Designing a minibinder for a DUF3144 protein

The target is a DUF3144 domain-containing protein from Asticcacaulis.

Target sequence: MTTPTITNEVFRQMAADHIDLTNSHAHKSSIGEAGGALLQAATRYTAFSCAAQSADKTQFLAARKLNVDQLTAQFRELLLSHYDDFGDNYETYLK

Starting binder: QVRRPKDPKAEEKRTKKVAERLVDVLRRELGLSDEEIEASIEALAPFYSPLLLQKMKEAFRAQ

Predicted complex (target, then binder):
Amino acid sequence: MTTPTITNEVFRQMAADHIDLTNSHAHKSSIGEAGGALLQAATRYTAFSCAAQSADKTQFLAARKLNVDQLTAQFRELLLSHYDDFGDNYETYLK
Amino acid sequence: QVRRPKDPKAEEKRTKKVAERLVDVLRRELGLSDEEIEASIEALAPFYSPLLLQKMKEAFRAQ
């Protein structure tokens, strides 16, 4: 079943909670350091999710290239979209 | 604040564009067949926001 179990509003709030935590880390350190830590956590948890969804180790290892390539593509497209949004709204978002 | 302002219409437009580009990447850059793309969308569904998942399915079916 490919229907999501949560609504888009719930998903958005989950993502916002991570950003709120990252902002608190940035306040204590720096935006760059907090962003780096978030990326480390996200990539680690994403790999865990792939492993947890696999039936066994053999299936997990066999899917490595396909999963990594597809998730990398997703990450790149999302990053570009956010980058463009900040570019289009730079003065509003950063002032 | 890093949080994106709430604007459902703008969010839908941006998400539709991401979905269209991602389906195109799966087909052209990763070389997936239509059957493989459909299977990929289903297998990786938990990694997409609900809106992005909806838009990917729409983009795939509209081709």

All structures and outcomes here are computed predictions, not measurements.

The first candidate makes the replacements R3E/R21Q/L53M in the starting binder, our initial baseline, where R3 rests on the target's A16, R21 on its E77 and L53 on its P4. Good idea or bad idea for binding?

Result: Bad idea; predicted binding drops. The model cannot place this binder reliably. Removing two positive charges may hurt near acidic target residues such as E77, but no replacement is tested alone.

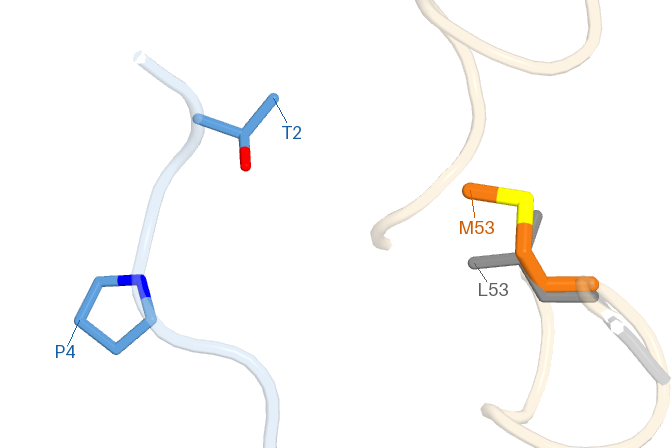
L53M beside target T2 and P4, with the old side chain gray, the new one orange and target residues blue. In every panel, a dashed line is a polar contact in that particular model; the text goes by what most predictions agree on, which may be fewer bonds.

Binder L30 lies against target D69 and Q70. Binder F47 nestles among target T46, S49, Q53 and L71, with a backbone hydrogen bond to Q74. How would you describe the impact of L30H/F47Y?

Result: Negative, the prediction says. No dependable bound structure emerges. Both replacements add polar groups, which may be costly to bury.

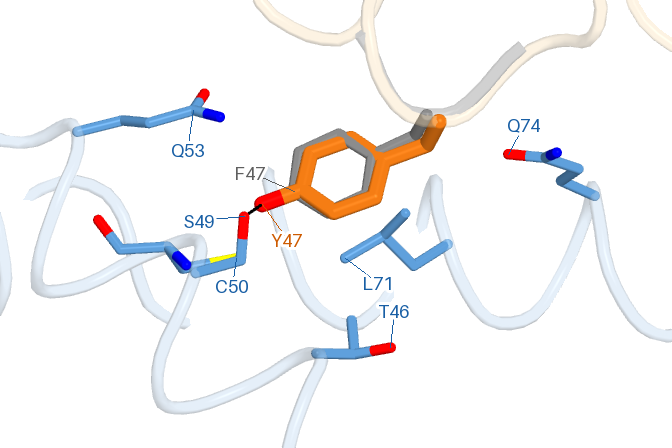
F47Y among target T46, S49, C50, Q53, L71 and Q74.

Binder R4 makes a hydrogen bond to target H82 and a salt bridge to D85. The binder's V18 grazes target E77, L78 and S81, and its S49 meets target F11. True or false: R4K/V18K/S49D and the baseline bind about equally?

Result: False; the candidate is predicted to bind far worse. Its position on the target is uncertain. Putting charges beside a leucine and a phenylalanine could be responsible, as could losing arginine's bonding geometry.

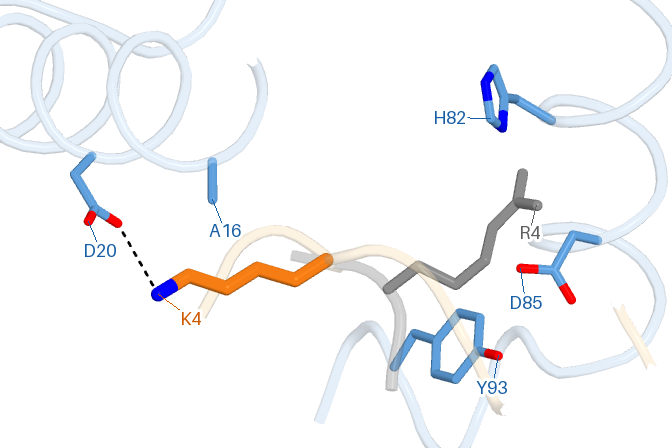
R4K near target A16, D20, H82, D85 and Y93.

Take R3F/S49V, at the binder positions touching target A16 and F11, respectively. Does this candidate bind more tightly than the baseline?

Result: No; modelled binding is weaker. Offering nonpolar side chains to nonpolar partners sounds reasonable, but without a trustworthy complex there are no contacts to explain the loss.

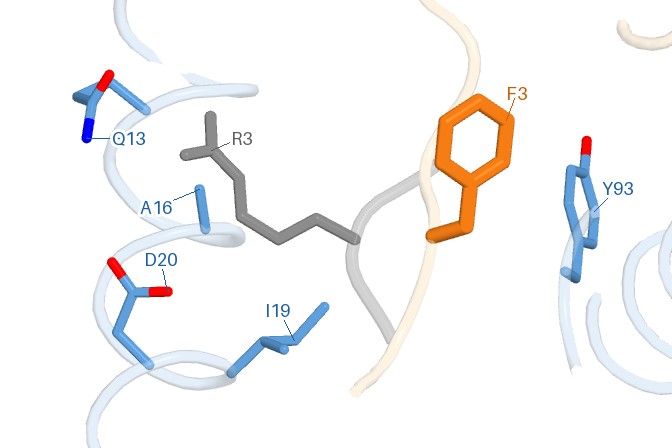
R3F near target Q13, A16, I19, D20 and Y93.

Now consider Q1M/P5R/S49T. In the binder, Q1 skims target N23 and Y93, P5 rests on that same tyrosine, and S49 touches target F11. Good idea or bad?

Result: Bad; computed affinity falls, and the binding arrangement is unresolved. Aspartate, valine and threonine at binder position 49 have all appeared in weaker candidates. Perhaps the loop needs a small serine, though other replacements accompany each.

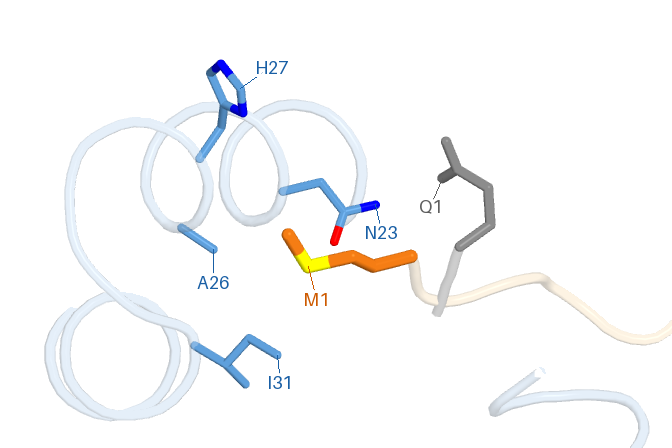
Q1M near target N23, A26, H27 and I31.

In the binder's second helix, S40 hydrogen-bonds to target Q70 and E42 leans on target T2. What impact do you expect from S40L/E42R?

Result: Most likely negative, by the prediction. The model settles on no clear placement. Leucine cannot make serine's side-chain hydrogen bond, but the charge reversal could matter too.

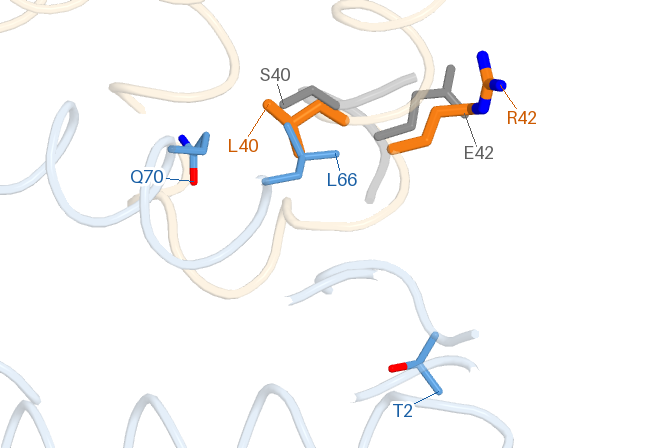
S40L/E42R with target T2, L66 and Q70.

Binder L26, in the first helix, sits against target Q70. Suppose I claim that L26I binds about as well as the baseline. True or false?

Result: False; it is predicted to bind worse. I26 only brushes Q70. Binder V18 and L32 gain contact with target E77 and L66, but binder P5 leaves target Y93, E42 leaves target T2, and E11 loses its hydrogen bond to target N8. Branching closer to the backbone may shift how the helix sits.

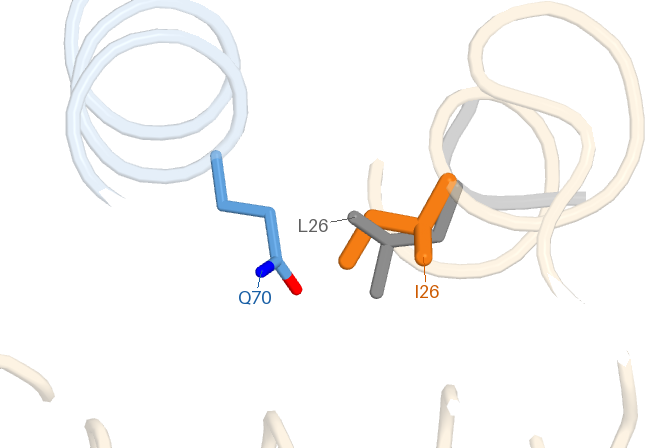
L26I beside target Q70.

One turn earlier, binder L22 fits against target A73, Q74 and E77. Does L22I bind more tightly than the baseline?

Result: No; expected binding is weaker, with no reliable structure to inspect. As at position 26, leucine's shape and greater preference for helices may matter more than hydrophobicity alone.

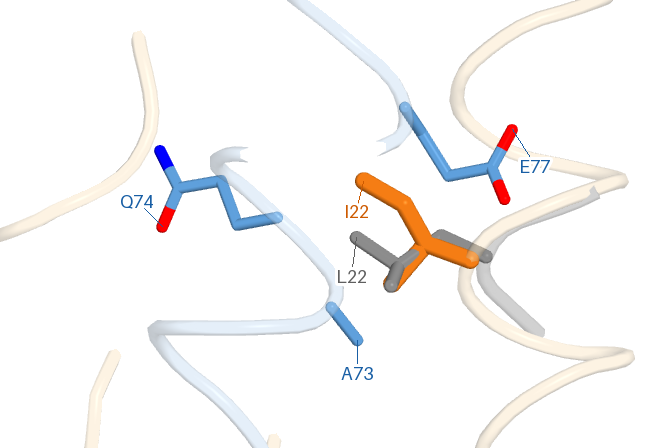
L22I against target A73, Q74 and E77.

Binder K57, in the third helix, both touches and hydrogen-bonds to target T2. Is K57R a good idea or a bad one?

Result: A bad one; predicted affinity drops. The charge is preserved, so arginine's broader tip may fit poorly, although the modelled complex is too uncertain to show it.

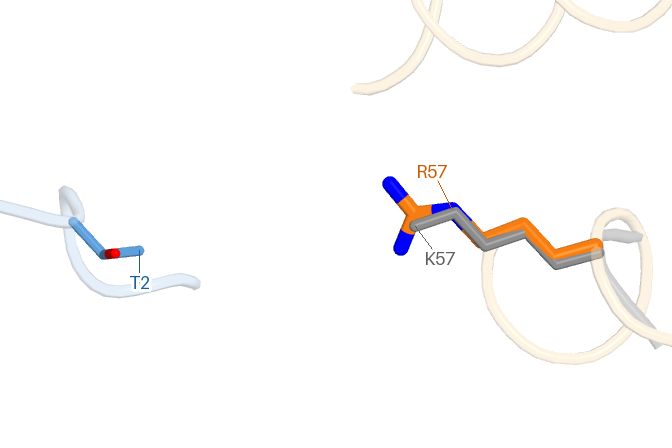
K57R beside target T2.

Binder R4 bonds with target H82 and D85, while binder Y48 lies on target Q74. Both are in loops. How would you describe the effect of R4W/Y48M?

Result: Positive in the prediction, and this becomes the baseline. W4 trades the polar bonds for packing against target R12, A15 and H82, while M48 stays on Q74. Binder V2 gains a backbone hydrogen bond to target N23, and binder V18 and L44 reach target E77 and L71. Binder P5, E42 and F47 lose contact with target Y93, T2 and Q53, respectively. Tryptophan's broad ring plausibly covers its patch better, but methionine may share the credit.

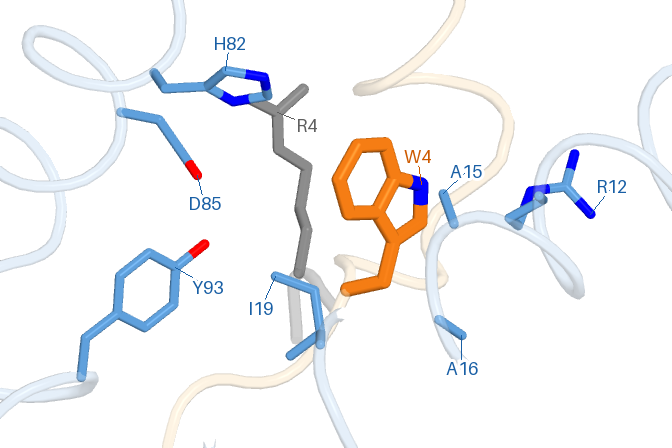
R4W among target residues including R12, A15, I19, H82 and D85.

In this baseline, binder L30 touches target D69, L44 touches target Q70 and L71, and P46 touches target Q53. True or false: L30V/L44P/P46S leaves binding about the same?

Result: False; computed binding is worse. V30 keeps D69, P44 moves to Q53, and S46 scarcely reaches target L71 and Q74. Binder F47 leaves target S49 and gains packing with Q74 and F75, while binder L32 gains target Q70 and V18 loses target E77. Proline may distort the second helix and so rearrange the interface.

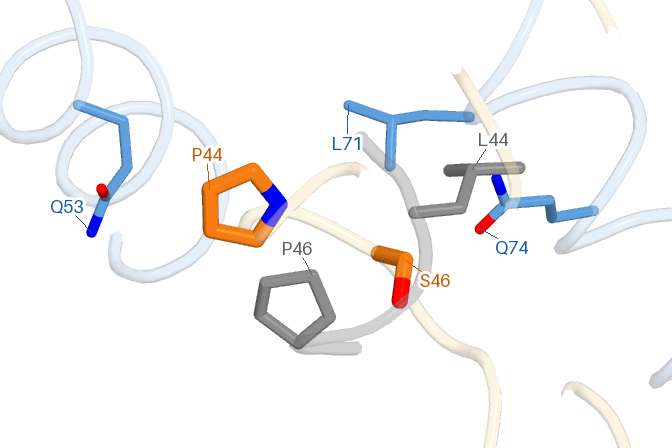
L44P/P46S near target Q53, L71 and Q74, with the old binder laid onto the new pose.

Next comes L44R/F47Q/L51P. Binder L44 meets target Q70 and L71, F47 lies against target T46, S49 and L71, and the backbone of binder L51 hydrogen-bonds to target N8. Is binding any tighter?

Result: No, it is predicted to weaken. R44 keeps both neighbours. Q47 retains L71 and the backbone bond to target Q74 but loses T46 and S49. P51 touches N8 without a hydrogen bond, as proline has no amide hydrogen. These losses probably outweigh a new backbone bond from binder P5 to target R12.

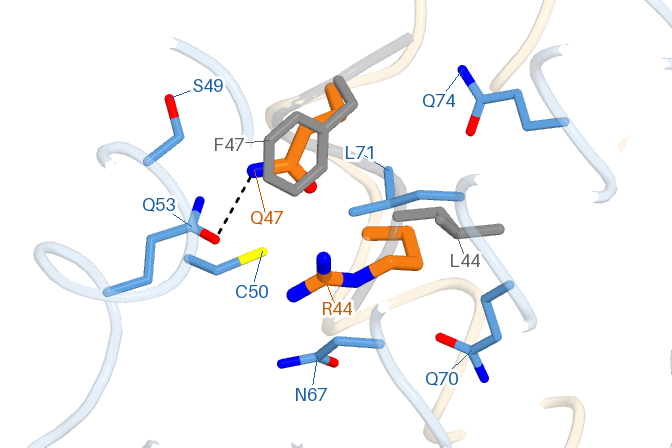
F47Q/L44R with target residues including S49, Q53, Q70, L71 and Q74.

Return to binder L30, in the first helix, resting on target D69. L30F: good idea or bad idea?

Result: Good idea; predicted affinity rises, and the baseline now carries it. F30 spans target D69, Q70 and A73, and binder L26 regains Q70. This replacement stands alone, so it earns the credit. The large nonpolar ring probably covers the target helix better than leucine; histidine and valine, tried only in combinations, are more polar and smaller, respectively.

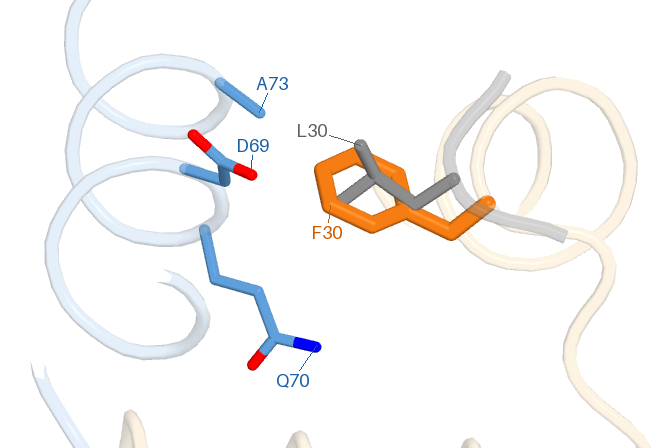
L30F against target D69, Q70 and A73.

Binder K6 and P8 have no lasting contact with the target, while L26 touches target Q70. What is the impact of K6Q/P8K/L26Y?

Result: Most likely positive, as modelled, and all three enter the baseline. K8 forms a salt bridge with target E9 and lies against target R12 despite their like charges. Y26 stays on Q70, Q6 finds no steady partner, and binder E11 loses its hydrogen bond to target N8. The salt bridge is an attractive explanation, but its contribution is not isolated.

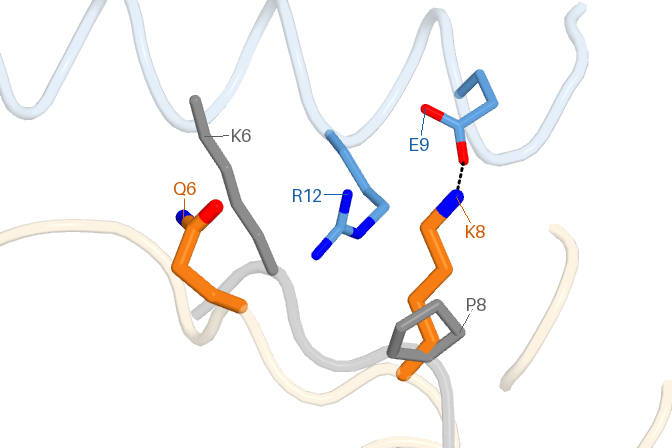
P8K/K6Q with target E9 and R12.

Binder L44 still covers target Q70 and L71, and L51 bonds through its backbone to target N8. True or false: L44D/L51F binds about as well as the baseline?

Result: False; it is expected to bind worse. F51 keeps its bond, but D44 leaves L71 and hardly reaches Q70. Binder F47 loses its backbone bond to target Q74, and binder P50 and L53 lose target T7 and P4. A short, charged side chain is probably a poor partner for the target's leucine.

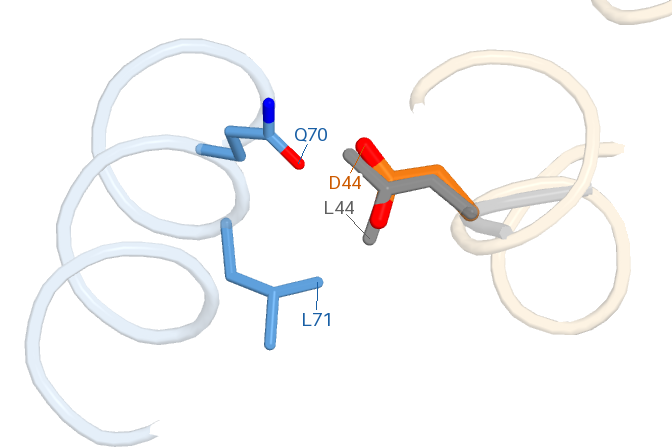
L44D beside target Q70 and L71.

Binder V2 touches target I19 and makes a backbone bond to N23, while binder M48 now only grazes target Q74. Does V2Q/M48W bind more tightly than the baseline?

Result: No; predicted binding is far weaker. Yet Q2 keeps both contacts and adds target F86, and W48 presses against Q74 and hydrogen-bonds to it. The contacts do not explain this loss.

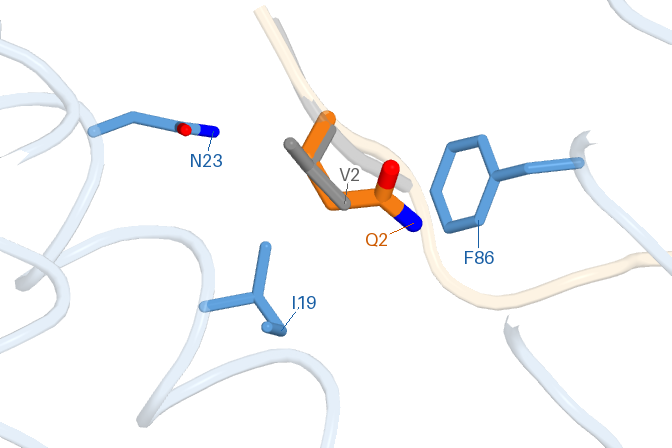
V2Q with target I19, N23 and F86.

The best design therefore carries R4W/K6Q/P8K/L26Y/L30F/Y48M. It is predicted to bind far better than the start, with a confidently modelled interface.

Final binder: QVRWPQDKKAEEKRTKKVAERLVDVYRREFGLSDEEIEASIEALAPFMSPLLLQKMKEAFRAQ

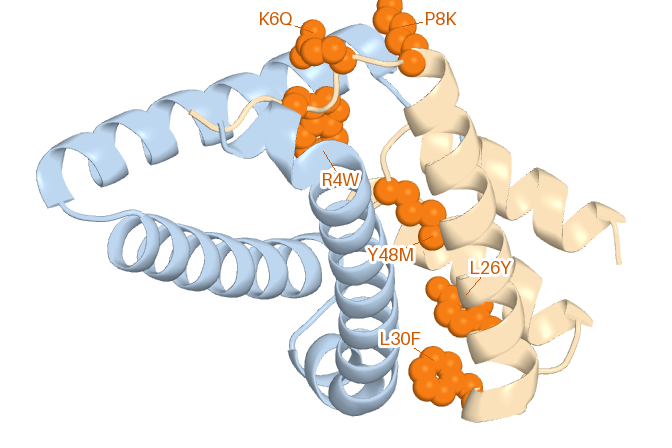
The final complex, with the target pale blue, the binder pale orange and side chains that differ from the start as orange spheres.

So what does this target want? The predictions favor broad packing along its helix from D69 to E77, supplied by binder L22, Y26, F30 and L44, with the clearest gain from phenylalanine at 30. They favor keeping binder F47 against target T46, S49, C50, Q53 and L71, and the compact binder pair S49 and P50 against target F11. Tryptophan at binder position 4, over target R12, A15, I19 and H82, is favored together with methionine at 48, as is lysine at 8, near target E9, together with Q6 and Y26. The best model also retains salt bridges from binder E11 and R14 to target R12 and D85, and hydrogen bonds from binder S40 and K57 to target Q70 and T2.

In the binder, the predictions disfavor isoleucine at 22 or 26 and arginine at 57. Less certainly, because these replacements come in groups, they disfavor charge or proline at 44, more polar side chains at 47, replacing serine at 49, and pairing glutamine at 2 with tryptophan at 48.